The starting design is a 74-residue minibinder that lays its first helix across a DUF1697 domain-containing protein from Burkholderiales, while its second helix meets one edge of the site. Nothing here has been tested in an assay, and the structures and all effects on binding are a model's predictions.

Target: MIRDQAQIAFLRAVNVGGTGKLAMSDFQRICVEAGFAQVKTYIASGNVCFTSRWSCDQSREAIEDGLFKLTGHNIRCFVYSLEELNEIIDNNPFAAFPGNQTVAILLQEQAMPDALNNLKAHSTEQLQIGSRCIYVYYPDGMGKSRLVVPAAQTGSARNFNTLLKMRELAQHLAV

Starting design: SSERRAALRERIQDLESALLDFQVYLQQAEGALEMFEEAGDTEGAREAREEIAYYRREIRELRGQLREARAELQ

Predicted starting complex, target first:
Amino acid sequence: MIRDQAQIAFLRAVNVGGTGKLAMSDFQRICVEAGFAQVKTYIASGNVCFTSRWSCDQSREAIEDGLFKLTGHNIRCFVYSLEELNEIIDNNPFAAFPGNQTVAILLQEQAMPDALNNLKAHSTEQLQIGSRCIYVYYPDGMGKSRLVVPAAQTGSARNFNTLLKMRELAQHLAV
Amino acid sequence: SSERRAALRERIQDLESALLDFQVYLQQAEGALEMFEEAGDTEGAREAREEIAYYRREIRELRGQLREARAELQ
Repeated sequence: MIRDQAQIAFLRAVNVGGTGKLAMSDFQRICVEAGFAQVKTYIASGNVCFTSRWSCDQSREAIEDGLFKLTGHNIRCFVYSLEELNEIIDNNPFAAFPGNQTVAILLQEQAMPDALNNLKAHSTEQLQIGSRCIYVYYPDGMGKSRLVVPAAQTGSARNFNTLLKMRELAQHLAV
Repeated sequence: SSERRAALRERIQDLESALLDFQVYLQQAEGALEMFEEAGDTEGAREAREEIAYYRREIRELRGQLREARAELQ
């Protein structure tokens, strides 16, 4: 018997025509049809956890293929094992600050060592490269920031309250 | 009841987290628009404007839901 593992997927949020959004029930159905088990979606920003017998890359491809079949759009997805998500959370250099002021910008690939060169409109924000992510702390709040991180433009950000919730959900999956 | 209030507080926390995620999406899309405009990339700029409009609608909806949930808690 092949042993499933807990994985967490994050969608880059999308305008899919018509009403302009992807229903979380459709996302859940795509995951079930891909063969994942114990599928749990969380909030409209596009977060899901499940168990899968596939590698994270294979799970990502299955989700992206299902999303394309449903929407006709190439919707990016970022998939992590629970171990990878734990590493992101546990190595957060800004963990002493409120989760609503800190994010991880999730990436498909590990950022290059020089990824934080050429920041635009950098002011009070603090940044650090992590494992397939870039951490950002916004001391003045996210809404006032004009920071541009060129290396992260293809990524998708999540605040740490969302990331902690996804870890909690994934930890309760039966594996 | 105590259970209803706990569920309502959890819903408020969930709405707050979603709102924050979309606020960051908006900030990133606004930055991307600026980059595309500086580069003269008209297709990239068009896509970024569509994303910005979408994120602003989602934020407005989430703020409304949050106001309603907070009022119900009182």

Near the middle of helix 1, the binder's D21 hydrogen-bonds to the target's S45, N159 and T162. Along the same helix, D14 bonds to the target's Y42, Y25 to its R158, and V24 rests against its V103, M142 and A157. Toward the ends, the binder's E10, E34 and E38 form salt bridges with the target's K165, R146 and K120. From helix 2, Y54 lies against the target loop carrying V14, N15 and K21. Each mutant is made from, and compared with, the best design so far, called the template.

The mutant with Q28G and E58R is less likely to bind, by the model. Glycine gives up the light contact Q28 makes with the target's I105, A152, Q153 and A157, and is a poor helix former. On helix 2, arginine replaces a salt bridge to the target's K21 with a like charge. Either change could be responsible, and neither is kept.

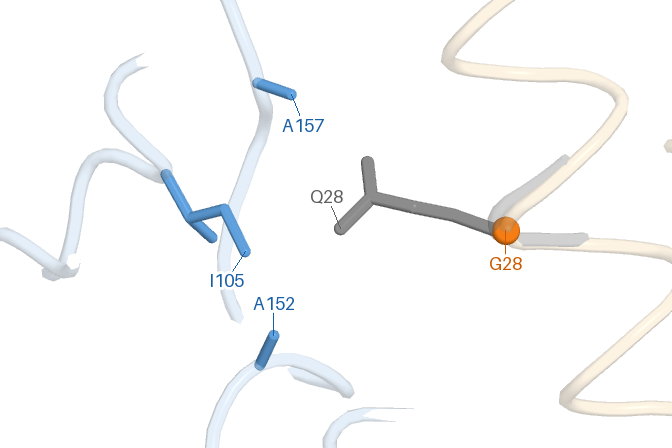
Q28G beside the target's I105, A152 and A157, with the old side chain gray, the new one orange and target residues blue. Dashes in these pictures mark polar contacts in a single prediction; the discussion ignores those that don't recur across predictions.

D14I is computed to be strongly unfavorable. Isoleucine still lies against the target's Y42 and I43 but cannot hydrogen-bond to the tyrosine, and the binder's S17 loses its bond to the backbone of the target's T162. Nonpolar contact seems a poor substitute for the aspartate's bond.

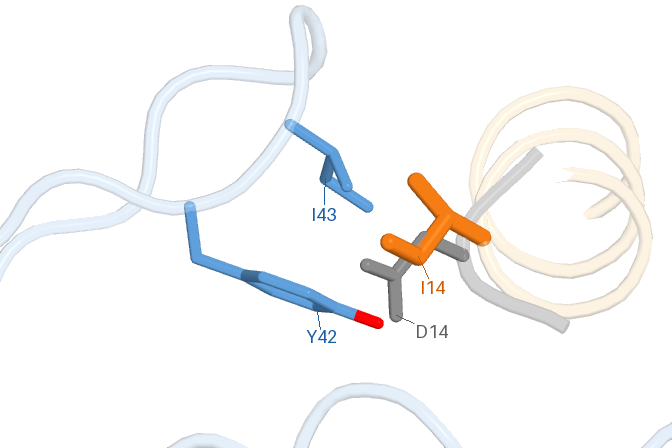
D14I with the target's Y42 and I43.

Combining A18I with Q27Y makes binding much less likely, by the model. The small A18 fits against the target's I43, whereas isoleucine only grazes A44. Tyrosine at 27 bonds to the target backbone at G143 instead of L147. The binder shifts, and its E10 loses the salt bridge to the target's K165. Added bulk at either position may be displacing the helix.

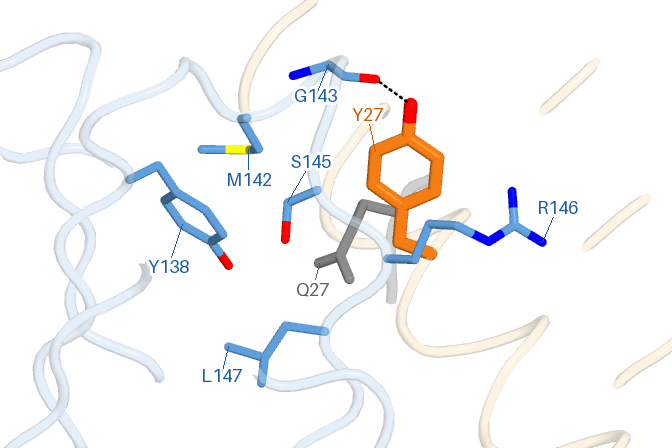
Q27Y among the target's Y138, M142, G143, S145, R146 and L147.

D14Y together with D21E is computed to be unfavorable. The binder adopts a different pose, with tyrosine against the target's V14 and glutamate reaching its R12, S156 and A157. The aspartates' bonds to the target's Y42, S45, N159 and T162 are gone, so keeping the negative charge at 21 does not preserve the arrangement in this pair.

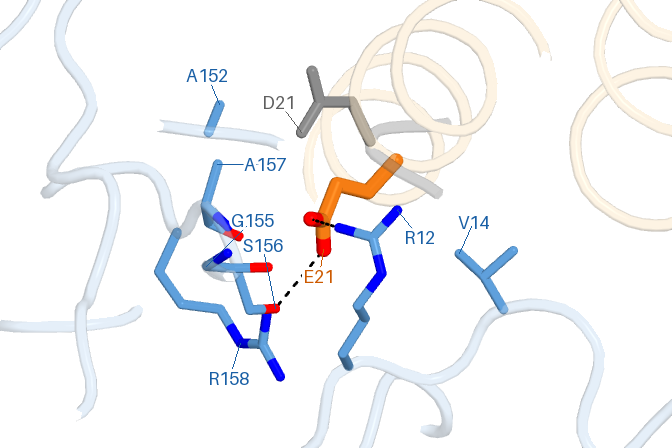
D21E near the target's R12, S156 and A157, with the old binder laid onto the new pose.

With A32T the design is more likely to bind, by the model. Alanine and threonine both just brush the target's Q153 from helix 1, so the contacts do not explain the gain. This mutant becomes the template.

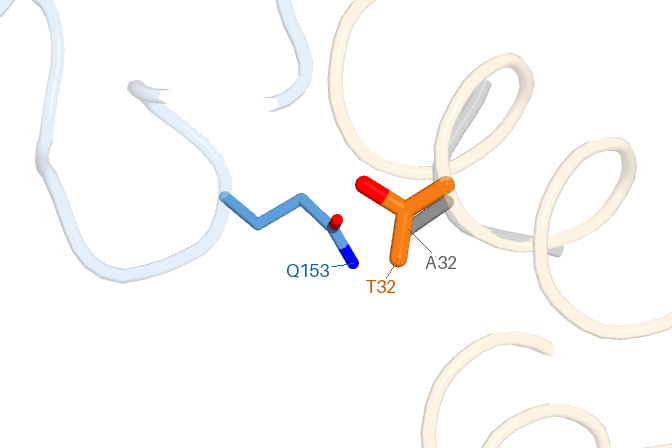
A32T next to the target's Q153.

The pair A18T and Q27K is computed to be unfavorable. Threonine keeps alanine's contact with the target's I43. In the template, Q27 hydrogen-bonds to the target's Y138 and the backbone of L147, while lysine turns to the backbone of G143 and S145. An amide, which both donates and accepts hydrogen bonds, may suit this spot better, though the effect of A18T cannot be separated out.

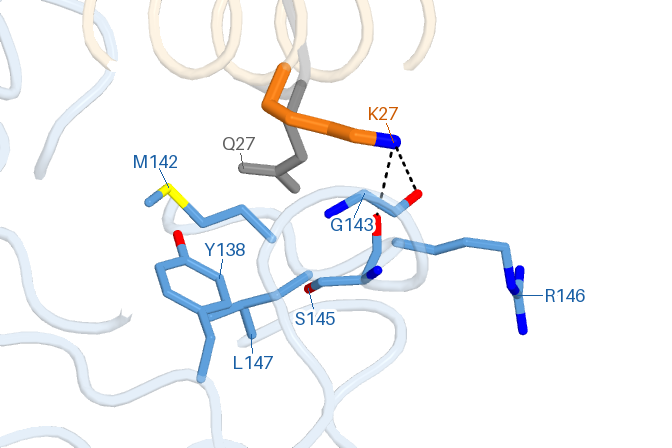
Q27K with the target's Y138, G143, S145 and L147.

L20G with M35L is computed to be favorable. Glycine gives up leucine's packing against the target's N100 and N159, leaving slight contact with M142 and N159. Leucine at 35 retains methionine's contact with the target's V148 and Q153 and reaches K120 in place of P150. Elsewhere, the binder's F22 gains contact with the target's V14, while S17 loses its side-chain hydrogen bonds. Leucine may suit its largely nonpolar patch, but neither change can be credited alone. Both enter the template.

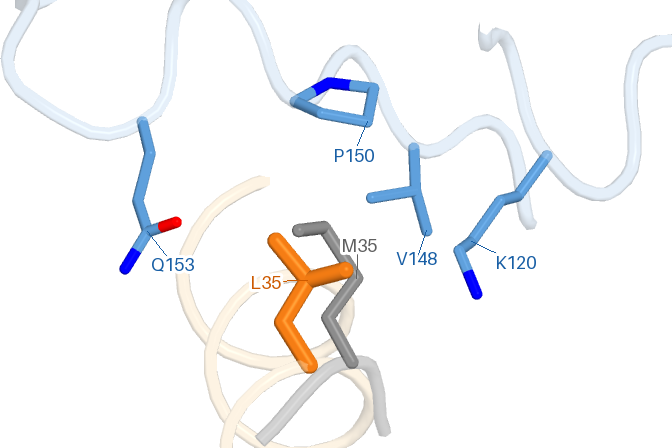
M35L against the target's K120, V148, P150 and Q153.

E58M leaves predicted binding about the same and is not kept. The salt bridge from helix 2 to the target's K21 gives way to glancing contact with K21 and A44. That bridge appears dispensable, so its loss alone probably does not account for the earlier result with Q28G and E58R.

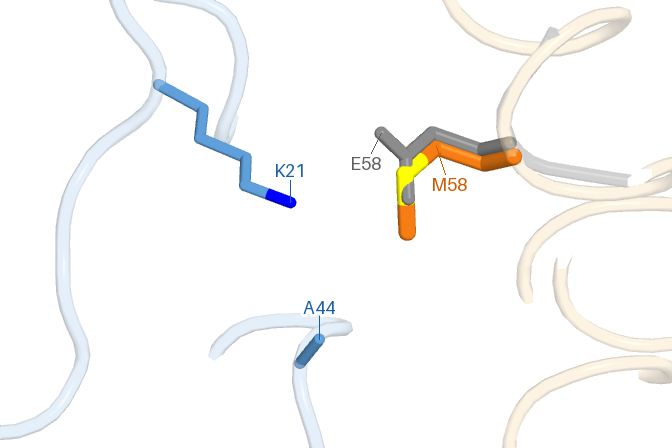
E58M near the target's K21 and A44.

The D21S mutant is far less likely to bind, by the model. Aspartate bonds to the target's S45, N159 and T162 and lies against R158, whereas the shorter, neutral serine bonds only to the backbone of A157. The binder shifts, and its A18 and F22 lose contact with the target's I43 and A44. This single change suggests that the carboxylate holds the helix in position.

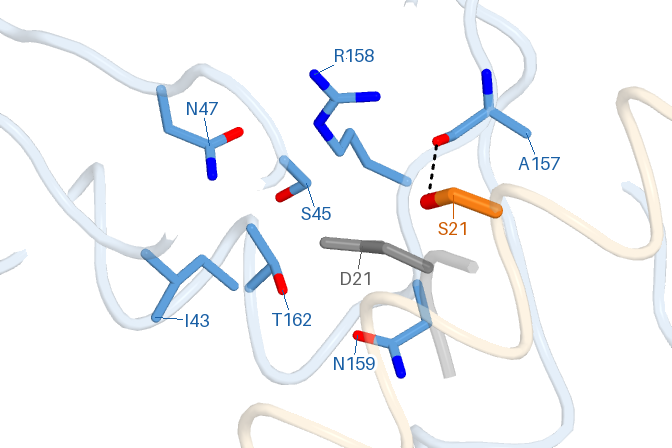
D21S among the target's S45, A157, R158, N159 and T162.

E10H makes little computed difference, and the template stands. In this template, E10 is only loosely in touch with the target's K165, and histidine finds no lasting partner. This early stretch of helix 1 seems to have little to lose.

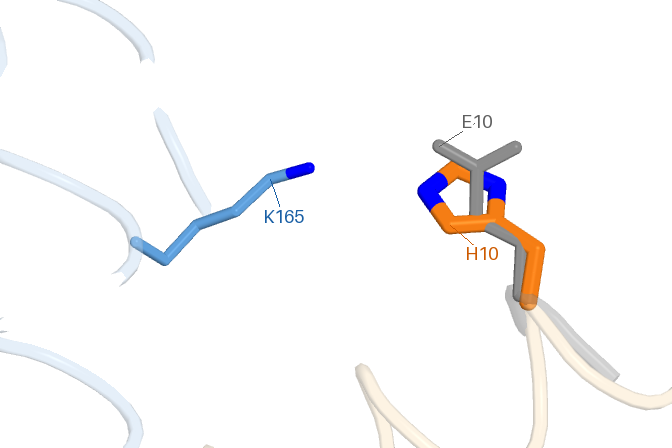
E10H and the target's K165.

Y54L is likewise computed to be about neutral and is not carried forward. Leucine covers the same target residues as tyrosine, V14, N15 and K21, which suggests that helix 2 can meet this loop without an aromatic ring or a hydroxyl.

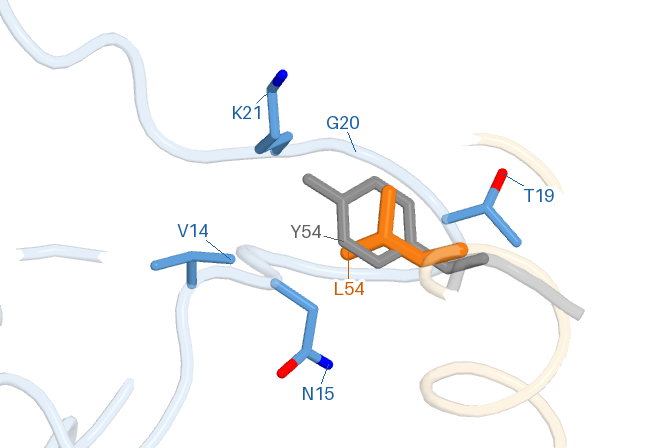
Y54L beside the target's V14, N15, T19, G20 and K21.

Pairing D21Y with Y54V is computed to be highly unfavorable. Tyrosine at 21 still bonds to the target's T162 and the backbone of N159, but loses the bonds to S45 and the N159 side chain. The binder moves, pulling its D14 away from the target's Y42. Valine at 54 makes no consistent contact, perhaps because it is too short. The result fits a need for aspartate at 21, although both changes may contribute.

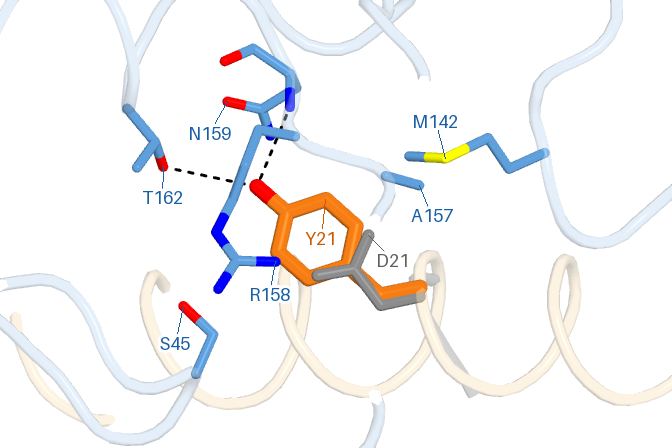
D21Y with the target's S45, A157, R158, N159 and T162, the old binder laid onto the new pose.

D14I, now made in the template carrying L20G, A32T and M35L, is less likely to bind, by the model. The hydrogen bond to the target's Y42 disappears again, and isoleucine only skims Y42 and I43. The penalty is smaller than before, but both backgrounds point to a preference for a hydrogen-bonding side chain.

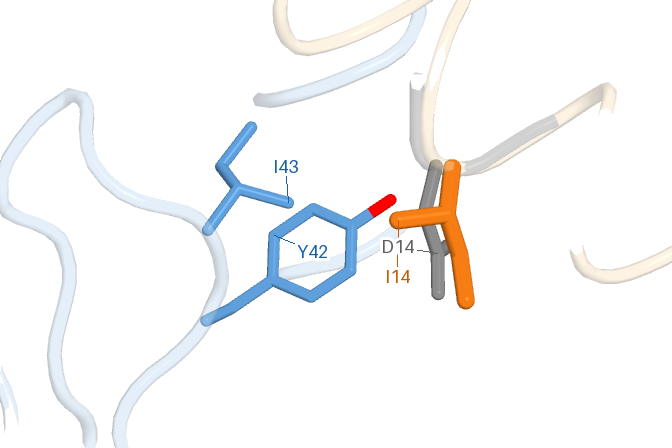
D14I in this template, beside the target's Y42 and I43.

The mutant carrying S17N and Q28I is more likely to bind, by the model. Asparagine keeps the main-chain bond from position 17 to the target's N159, adds a bond to Y42 and rests against N161. Isoleucine trades glutamine's bond to the backbone of the target's A157 for nonpolar contact with A152. The binder's Q27 also settles against the target's Y138. Longer polar reach at 17 and hydrophobic packing at 28 are both plausible reasons, and the pair goes into the template.

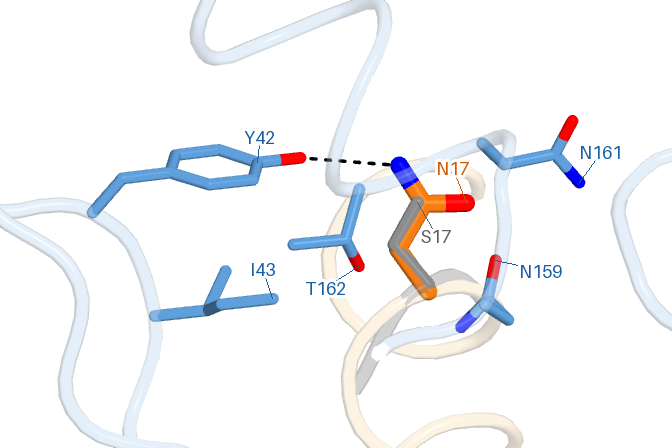
S17N with the target's Y42, I43, N159, N161 and T162.

Y25M with L35Y has no clear computed effect and is set aside. Methionine loses tyrosine's hydrogen bonds to the target's R158 and the backbone of S45, and tyrosine at 35 contacts only Q153. Meanwhile, the binder's E51 gains a salt bridge with the target's R12. That may offset the losses, or the lost contacts may matter less than they appear to.

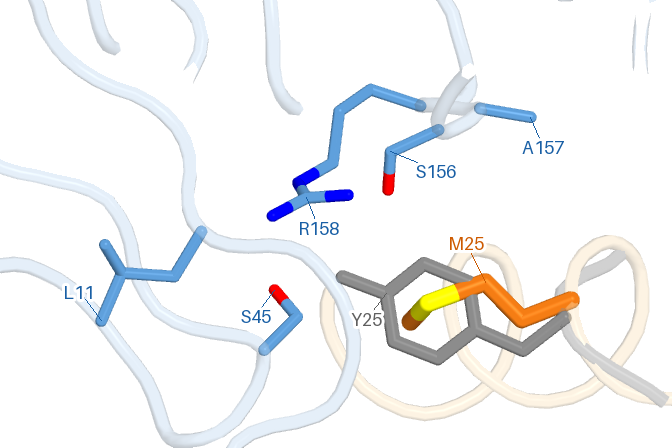
Y25M near the target's L11, S45, S156, A157 and R158.

For G20M with Q23L, the model finds binding about as likely as before, so the template is unchanged. Methionine restores the contact with the target's N100 and N159 that leucine once made, while leucine at 23 loses glutamine's faint contact with M142. Filling the space at 20 brings no evident benefit in this pair.

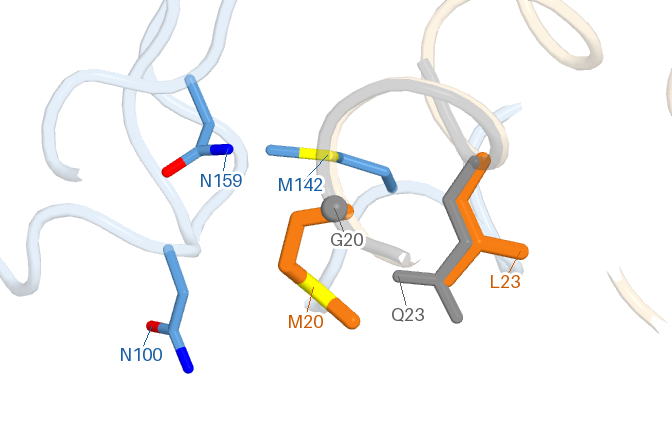
G20M and Q23L with the target's N100, M142 and N159.

I28L and Y55L together are computed to be roughly neutral and are not retained. Leucine at 28 keeps contact with the target's A152 and adds I105, so either branched hydrophobic side chain seems to fit. On helix 2, neither tyrosine nor leucine at 55 holds a contact with the target.

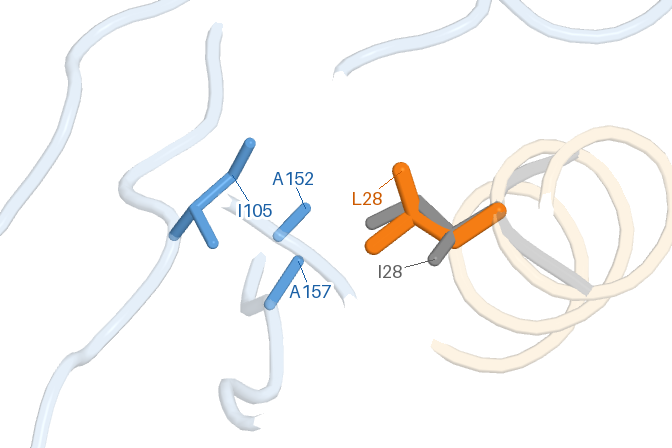
I28L against the target's I105, A152 and A157.

N17E is computed to be very unfavorable and is dropped. Glutamate keeps the contacts with the target's N159 and N161 but loses the bond to Y42, and the binder's E10 loses its salt bridge to the target's K165. Serine also lacked the Y42 bond, so the size of the penalty may reflect a negative charge crowded between the binder's D14 and D21.

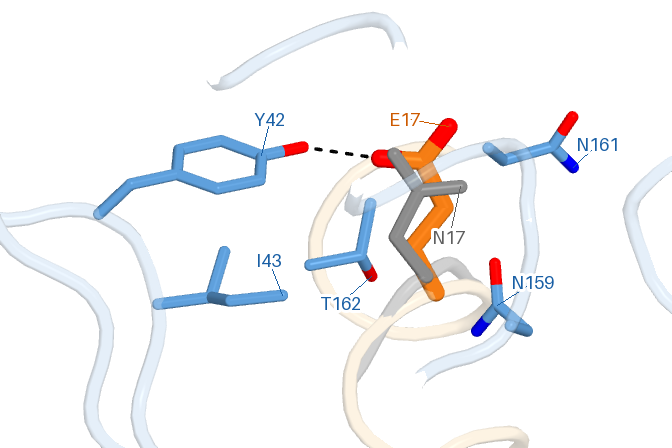
N17E among the target's Y42, I43, N159, N161 and T162.

The best design carries S17N, L20G, Q28I, A32T and M35L. By the model, it is far more likely to bind than the starting design, and its interface is predicted with confidence.

Final design: SSERRAALRERIQDLENALGDFQVYLQIAEGTLELFEEAGDTEGAREAREEIAYYRREIRELRGQLREARAELQ

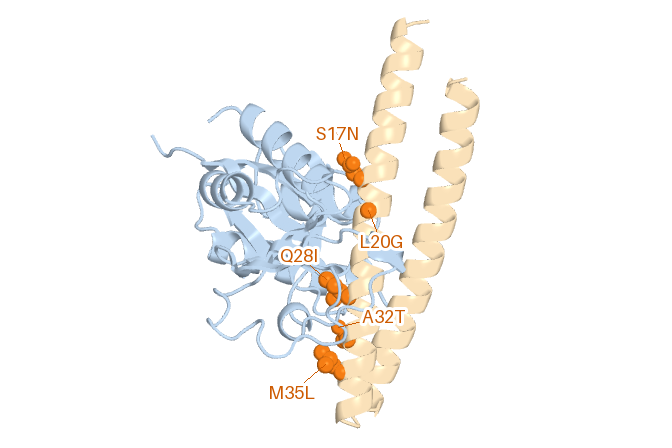
The final complex, with the target pale blue, the binder pale orange and the side chains that differ from the start as orange spheres.

Against this target, the predictions favor a helix anchored by a cluster of polar side chains. The binder needs aspartate at 21 for the target's S45, N159 and T162, aspartate at 14 for its Y42, and a neutral polar residue at 17, with asparagine reaching Y42 and N161. Alanine at 18 and glutamine at 27 are worth keeping, though that evidence comes only from paired changes.

Further along the helix, the favored design has branched hydrophobic residues at 28, against the target's A152, and at 35, against its V148 and P150, with threonine at 32 beside its Q153. The binder's F22 and V24 also contact the target but were never varied. Positions 10, 54 and 58 each tolerate a substitution alone, and 20, 23, 25, 35 and 55 do so in pairs. The predictions argue most clearly against replacing D21, putting isoleucine at 14 or adding a negative charge at 17, and more tentatively against bulk at 18, glycine at 28 or a positive charge facing the target's K21.